Student: The target is a DUF4279 domain-containing protein from Paenibacillus: MEKTSIIARFKIYADDFSIDDVSNVLQKDPSDFTIKGQQGKFTVAKETSWNIYTPMSESLDVNQQLGELLSILRPKKVQLLELKDKYQLNYLFSIIIKIKNNQTPAIYFEHDIIEFAHDIKAEFDIDLYVS

The starting minibinder is: MSEDEKLAEEVRRRIFEANNQFLSGKIDKERYKEEMSAIFRYALERSGIKFFILRGIKPVDLSRLN

Predicted complex (target, then binder):
């Protein structure tokens, strides 16, 4: 990659839950999923997870990516809270940034992202790789 | 606790506090963006600039907004 790139992910995870039930309740198929104990591409999965990703983008603003996720997830807030109670799920927003040529993107959270993450009891992860 | 874990904990705390100040209205969006930029510049300088991995950032404490 010649330029800085960003991927944003929303992850639903726990030790065990039904991937199909989550997809049906949210009316959304995951981009990918893992099952705890199954061999993944590089490691054995340490948890069951249901994930949606933004496409990789050469954006210099993480909120473009997070805004895309929010537009998908905000209408499903009630369902996310119901699923969390049902399976004791954990919710996570991950931002994965590969910094090239010292082109550091703007890393900050819009007000609505912070508020939504709070409302669904999500946390943020941020991975920065410099090359 | 390793030095990398201490740095991560400090950065998490600074981000959490910046988010609280932003949502409470104590700082505006431009000031918030400046604070966040400074936090990540600090983190990359201390980590040796190859990578910085930060887990478990809590978004905000809404009890502090009222």
């Amino acid at each position: 990659m010649e330029k800085t790139s960003i991927i944003a992910r929303f992850k639903i995870y726990a030790d065990d839950f039904s991937i199909d039930d989550v997809s049906n309740v949210l009316q959304k198929d995951p981009s990918d999923f893992t099952i705890k104990g199954q061999q993944g591409k590089f490691t054995v999965a340490k948890e069951t997870s249901w994930n949606i990703y933004t496409p990789m983008s050469e954006s210099l603003d993480v909120n473009q990516q997070l805004g895309e996720l929010l537009s998908i997830l905000r209408p499903k807030k009630v369902q996310l809270l119901e699923l969390k109670d049902k399976y004791q799920l954990n919710y996570l927003f991950s931002i994965i940034i590969k910094i090239k040529n010292n082109q550091t993107p703007a890393i900050y959270f819009e007000h609505d992202i912070i508020e939504f993450a709070h409302d669904i009891k999500a946390e943020f992860d941020i991975d920065l790789y410099v090359s | 606790m390793s030095e990398d874990e201490k740095l991560a904990e400090e950065v998490r705390r600074r981000i959490f506090e910046a988010n609280n100040q932003f949502l409470s209205g104590k700082i505006d969006k431009e000031r918030y963006k400046e604070e966040m930029s400074a936090i990540f510049r600090y983190a990359l300088e201390r980590s040796g600039i190859k990578f910085f991995i930060l887990r478990g950032i809590k978004p905000v404490d809404l009890s502090r907004l009222n």

Every structure and binding effect discussed here is predicted rather than measured.

In the first round, the binder's second helix has M to F at position 36, where methionine rests against the target's I107, Y108 and F109. What happens?

Tutor: It is a predicted loss, so the starting design remains the template. Phenylalanine reaches the same residues, and the contacts alone don't explain the drop. Perhaps a flexible methionine fits this hydrophobic patch better than a rigid ring.

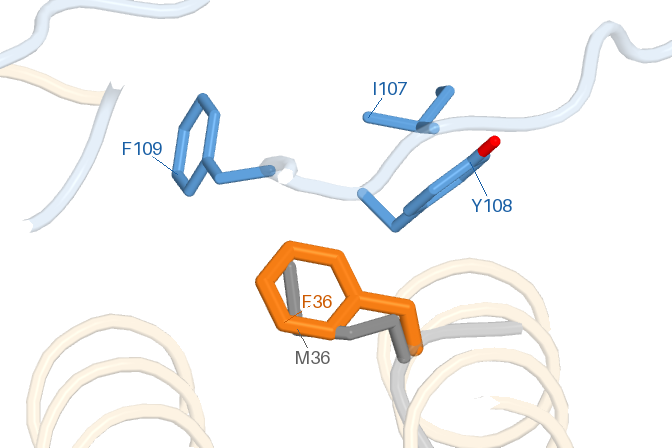
M to F at binder position 36 beside target I107, Y108 and F109, with the old side chain gray, the new one orange and target residues blue. In every panel, a dashed line is a polar contact in that particular model; a bond that most other predictions lack is treated as absent in the text.

Student: Next come L to M at position 23 and L to D at position 44. L23, in the first helix, touches target H111 and I114; L44, in the second, touches target L128.

Tutor: The pair is predicted to bind more tightly and becomes the template. M23 keeps leucine's partners and adds target E115, plausibly through its longer reach. D44 makes no lasting contact, while binder L54 takes over from F40 in packing against target I126. Neither edit can be credited separately.

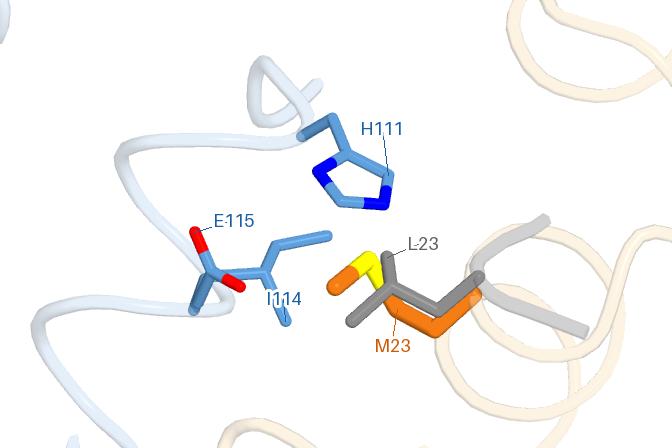
L to M at binder position 23, with target H111, I114 and E115.

Student: What about V to E at position 60? This valine, in the loop after the binder's strand, sits against target I114 and H118.

Tutor: It ranks far lower, and the calculation cannot place the binder with confidence. There are no reliable new contacts to read, but a charge is probably costly where valine covered a nonpolar patch of the target's helix.

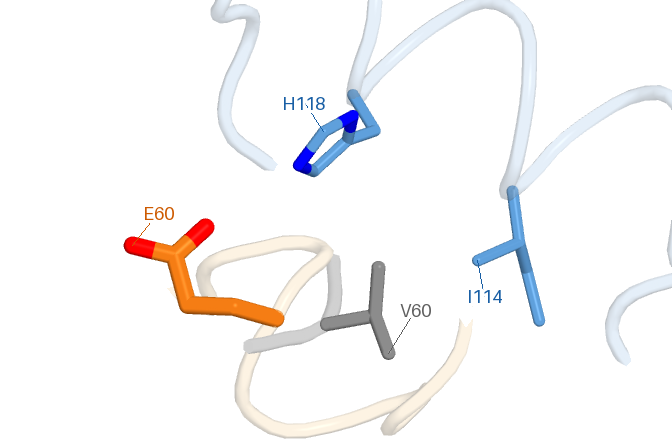
V to E at binder position 60, with target I114 and H118.

Student: K29, in the binder's second helix, forms a salt bridge with target E110. How does K to E at position 29 fare?

Tutor: The predicted loss is large, again with no trustworthy binding arrangement. Reversing the charge would replace an attraction with repulsion between carboxylates, which is the likely cause.

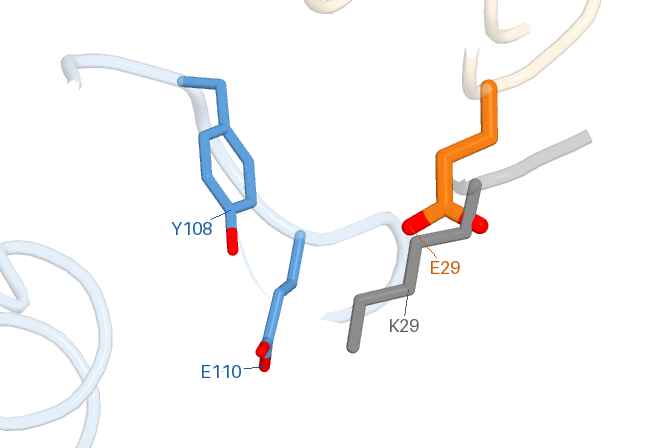
K to E at binder position 29, with target Y108 and E110.

Student: And M to K at position 36, the methionine against target I107, Y108 and F109?

Tutor: The calculation strongly disfavors it and finds no convincing placement. Lysine is also long and flexible, but its charged tip presumably suits these hydrophobic neighbors poorly. Together with the phenylalanine result, this suggests that both shape and nonpolar character matter.

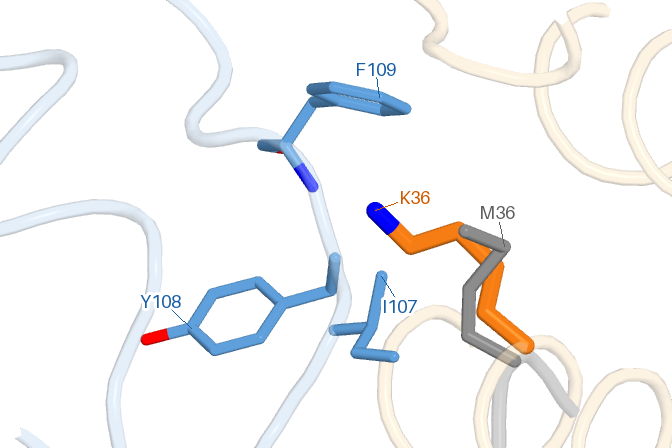
M to K at binder position 36, with the variant laid onto the earlier design's pose beside target I107, Y108 and F109.

Student: This round pairs I to L at position 57 with S to Y at position 63. I57, on the binder's strand, makes a backbone hydrogen bond with target F124 and packs against F124 and I126. S63, in the following loop, has no regular partner.

Tutor: The variant is far inferior by the score. L57 keeps its hold on F124 but trades I126 for target F109. Y63 settles on target I114 and H118, while binder V60 loses I114 and P59 leaves target A117 and F124. Tyrosine may be displacing the loop, though this round cannot separate the edits.

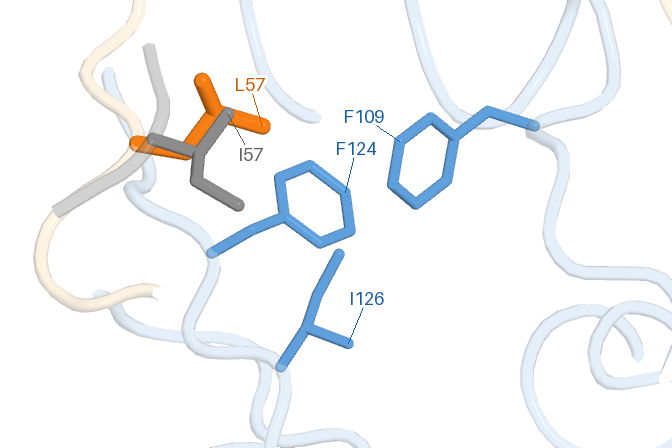
I to L at binder position 57, with target F109, F124 and I126.

Student: What does I to K at position 49 do? It lies in the loop before the binder's strand, with no persistent target contact.

Tutor: It brings a predicted gain and joins M23 and D44 in the template. Lysine makes no persistent contact either, so the interface offers no explanation. A charged side chain may simply suit a position facing water.

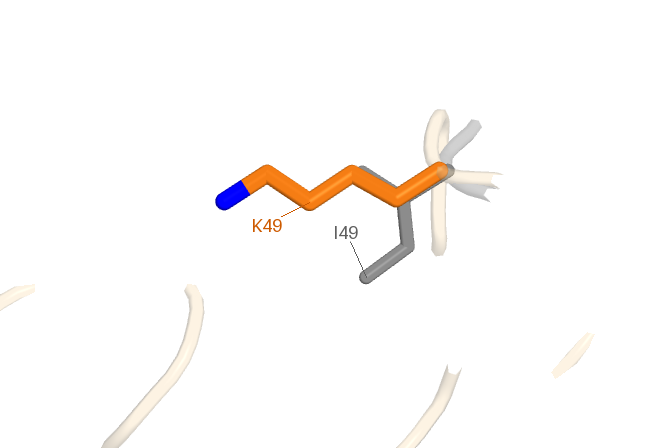
I to K at binder position 49, with no target residue near enough to draw.

Student: Now take P to A at position 59 with V to E at position 60. In this binder loop, proline touches target A117, H118 and F124, and valine touches I114 and H118.

Tutor: Binding is predicted to be much weaker. A59 loses F124 but gains a backbone hydrogen bond with target A122, and E60 only grazes H118. Binder N19 and F22 also lose I114. Glutamate is the likelier culprit, given its effect alone.

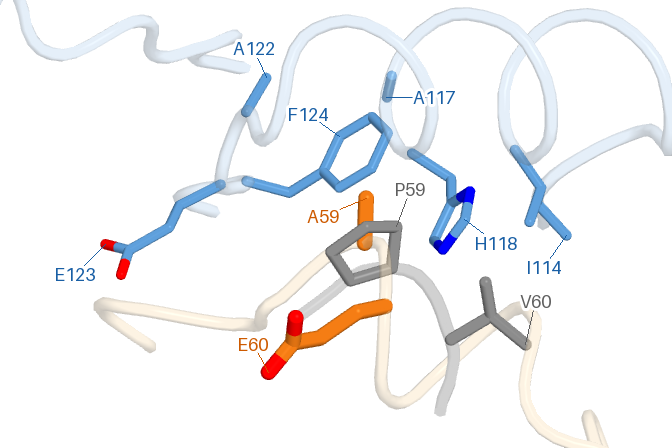
P to A at binder position 59 and V to E at position 60, with target I114, A117, H118, A122, E123 and F124.

Student: What about S to Y at position 63 by itself, replacing the loop serine that has no regular partner?

Tutor: That gives a large predicted loss, and the binder shifts on the target. Y63 lies against target H111 and I114, while binder F22 loses both and N19 loses I114. The ring seems to compete for a surface the binder already covers, so its new contacts come at the expense of existing ones.

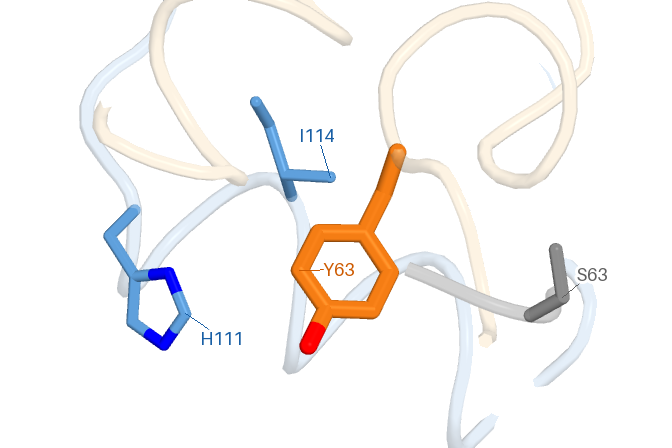
S to Y at binder position 63, with the old binder laid onto the new pose beside target H111 and I114.

Student: Another round combines F to Y at position 22 with V to E at position 60. F22, in the first helix, contacts target H111 and I114, and V60 contacts I114 and H118.

Tutor: This combination ranks far below the template. Y22 just brushes target E110, and E60 scarcely reaches H118, so neither covers I114. Tyrosine's hydroxyl could be unwelcome here, but glutamate alone was already strongly disfavored, leaving tyrosine's own effect unknown.

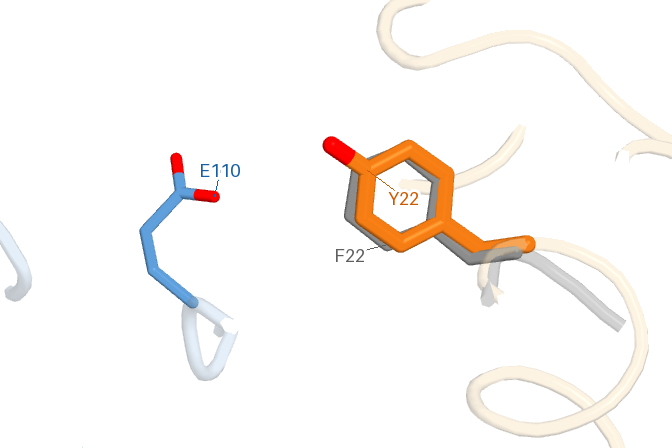
F to Y at binder position 22, with the old binder laid onto the new pose beside target E110.

Student: With K49 in the template, what comes of I to L at position 57 plus S to Y at position 63? I57 contacts target F124 and I126, and S63 has no partner.

Tutor: The pair is heavily disfavored by the calculation here too. L57 keeps F124 but loses I126. Y63 occupies target I114 and H118, and binder V60 loses both, which again suggests that tyrosine crowds out useful packing.

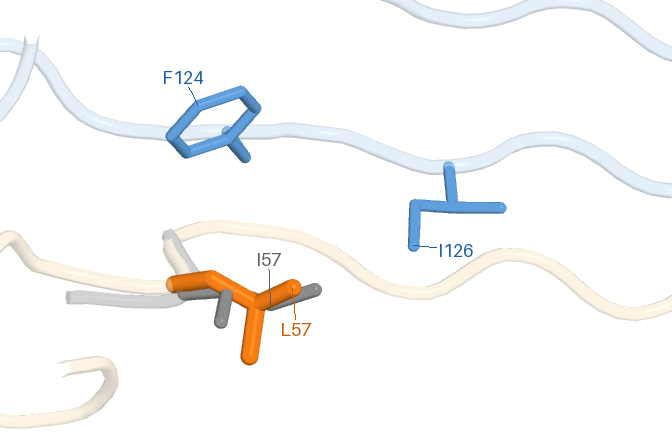
I to L at binder position 57, with target F124 and I126.

Student: And I to L at position 57 alone, at that strand site against target F124 and I126?

Tutor: The ranking is essentially unchanged, and the template keeps isoleucine. Leucine preserves the backbone hydrogen bond and packing with F124, exchanging I126 for target F109. Either hydrophobic shape appears to fit, which points to Y63 as the main cause of the paired losses.

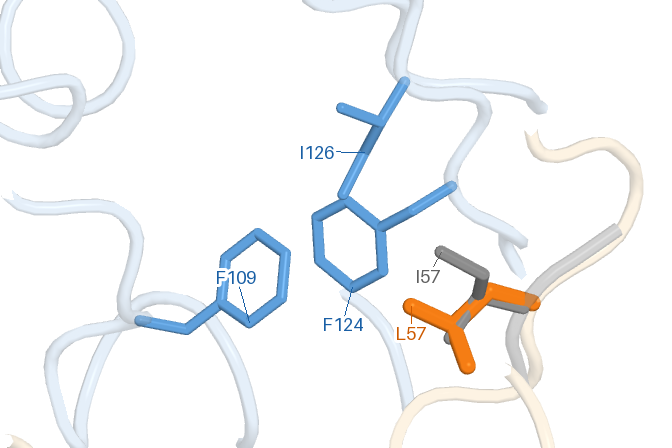
I to L at binder position 57, shown with target F109, F124 and I126.

Student: I15, in the binder's first helix, makes only glancing contact with target F109. What follows from I to W at position 15?

Tutor: The variant is predicted to bind far more weakly. Tryptophan packs against target F109 and I126, and binder F40 regains I126, but the strand's L54 and I57 both lose it. The bulky ring may be wedging into space the strand needs.

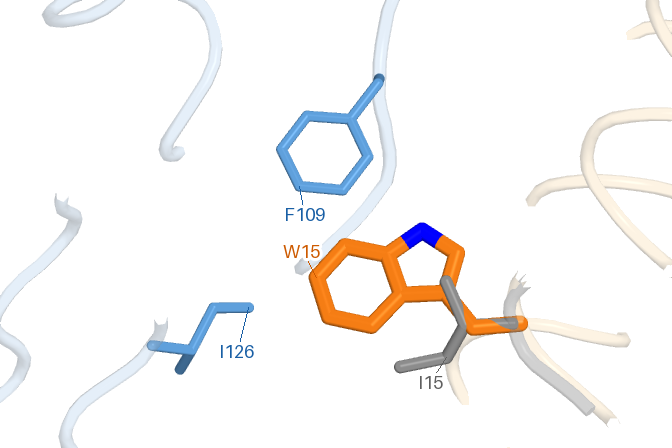
I to W at binder position 15, with target F109 and I126.

Student: How does V to E at position 60 fare alone on the present template, where valine still covers target I114 and H118?

Tutor: It is much inferior by the score, with no dependable placement of the binder. K49 does not appear to offset the likely cost of putting a charge on that patch.

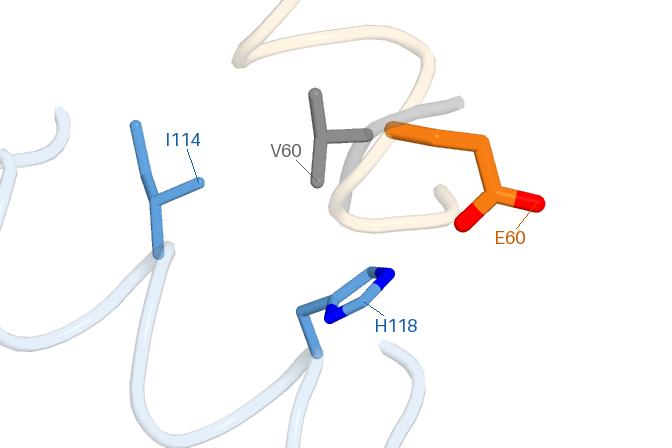
V to E at binder position 60, beside target I114 and H118.

Student: Next is F to N at position 51, where the binder's strand rests a phenylalanine against target Y129.

Tutor: Predicted binding stays about level, so the edit is not carried forward. Asparagine still touches Y129 and adds a hydrogen bond to the backbone of target V130. That bond may compensate for the lost ring.

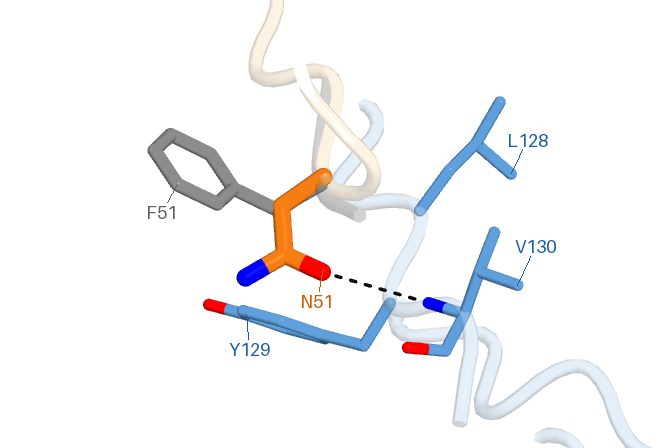
F to N at binder position 51, with target L128, Y129 and V130.

Student: What about P to A at position 59 alone, replacing the loop proline against target A117, H118 and F124?

Tutor: It ranks about even with the template, which keeps proline. Alanine retains A117 and H118 but gives up F124. The proline ring therefore seems dispensable, supporting glutamate as the source of the loss when these neighbors changed together.

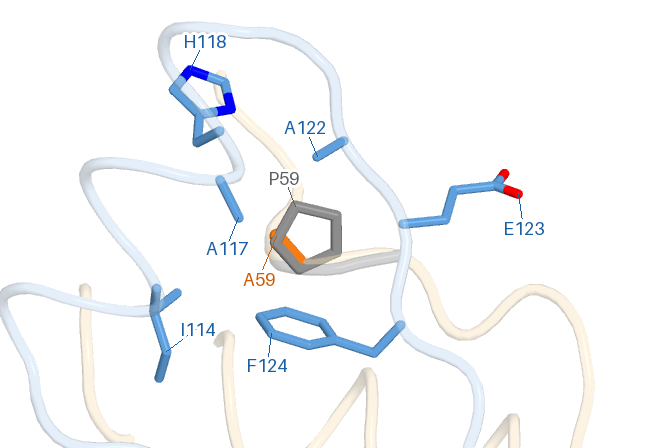
P to A at binder position 59, with target I114, A117, H118, A122, E123 and F124.

Student: Then there is I to L at position 57 with V to E at position 60. I57 contacts target F124 and I126, and V60 contacts I114 and H118.

Tutor: Together they produce a large predicted loss. L57 keeps isoleucine's contacts, but E60 hardly meets H118, binder L62 loses that histidine, and P59 loses F124. Since leucine alone was neutral, glutamate probably unsettles the loop.

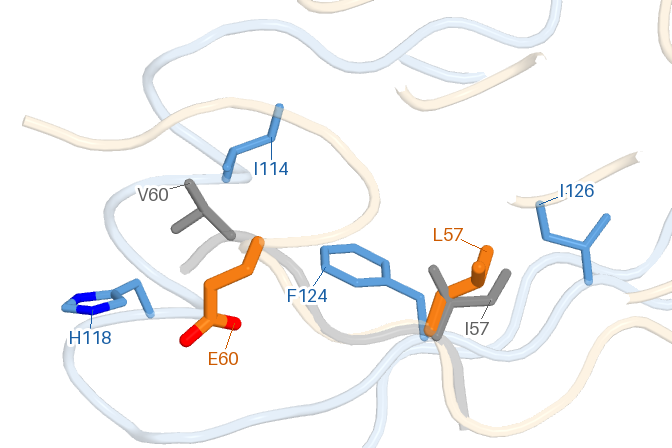
I to L at binder position 57 and V to E at position 60, with target I114, H118, F124 and I126.

Student: Which design ranks best overall?

Tutor: The template carrying L to M at position 23, L to D at position 44 and I to K at position 49. It ranks far above the start, with a confidently predicted interface.

Its sequence is: MSEDEKLAEEVRRRIFEANNQFMSGKIDKERYKEEMSAIFRYADERSGKKFFILRGIKPVDLSRLN

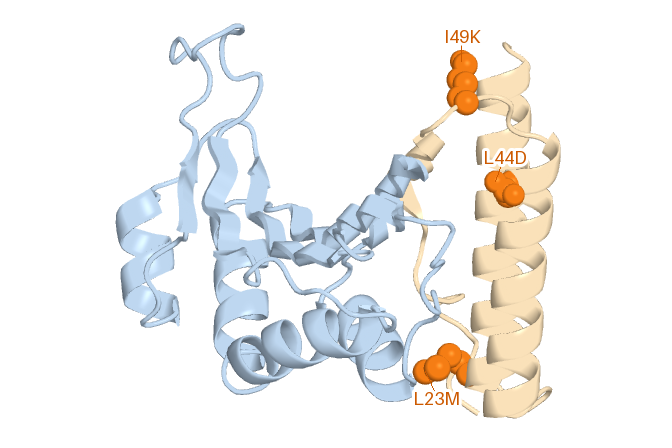
The final complex, with the target pale blue, the binder pale orange and side chains differing from the start as orange spheres.

Student: What does this target want from a binder?

Tutor: The predictions favor a strand spanning roughly binder positions 50 to 57, hydrogen-bonded to the target's backbone between F124 and V130. Nonpolar F52, L54 and I57 pack along it, and R55 pairs with target D125 and D127, though of these only position 57 was varied.

Beside the strand, the predictions favor flexible, nonpolar M36 against target I107, Y108 and F109, positive K29 opposite E110, and small, hydrophobic V60 on I114 and H118. Binder F22 and M23 complete the cover over I114. Lysine is favored at position 49, away from contact, while asparagine at 51, leucine at 57 and alanine at 59 are each tolerated.

The calculations argue against glutamate at 29 or 60, lysine or phenylalanine at 36, tryptophan at 15 and tyrosine at 63. Those last rings add contacts of their own, but apparently by displacing packing that serves the binder better.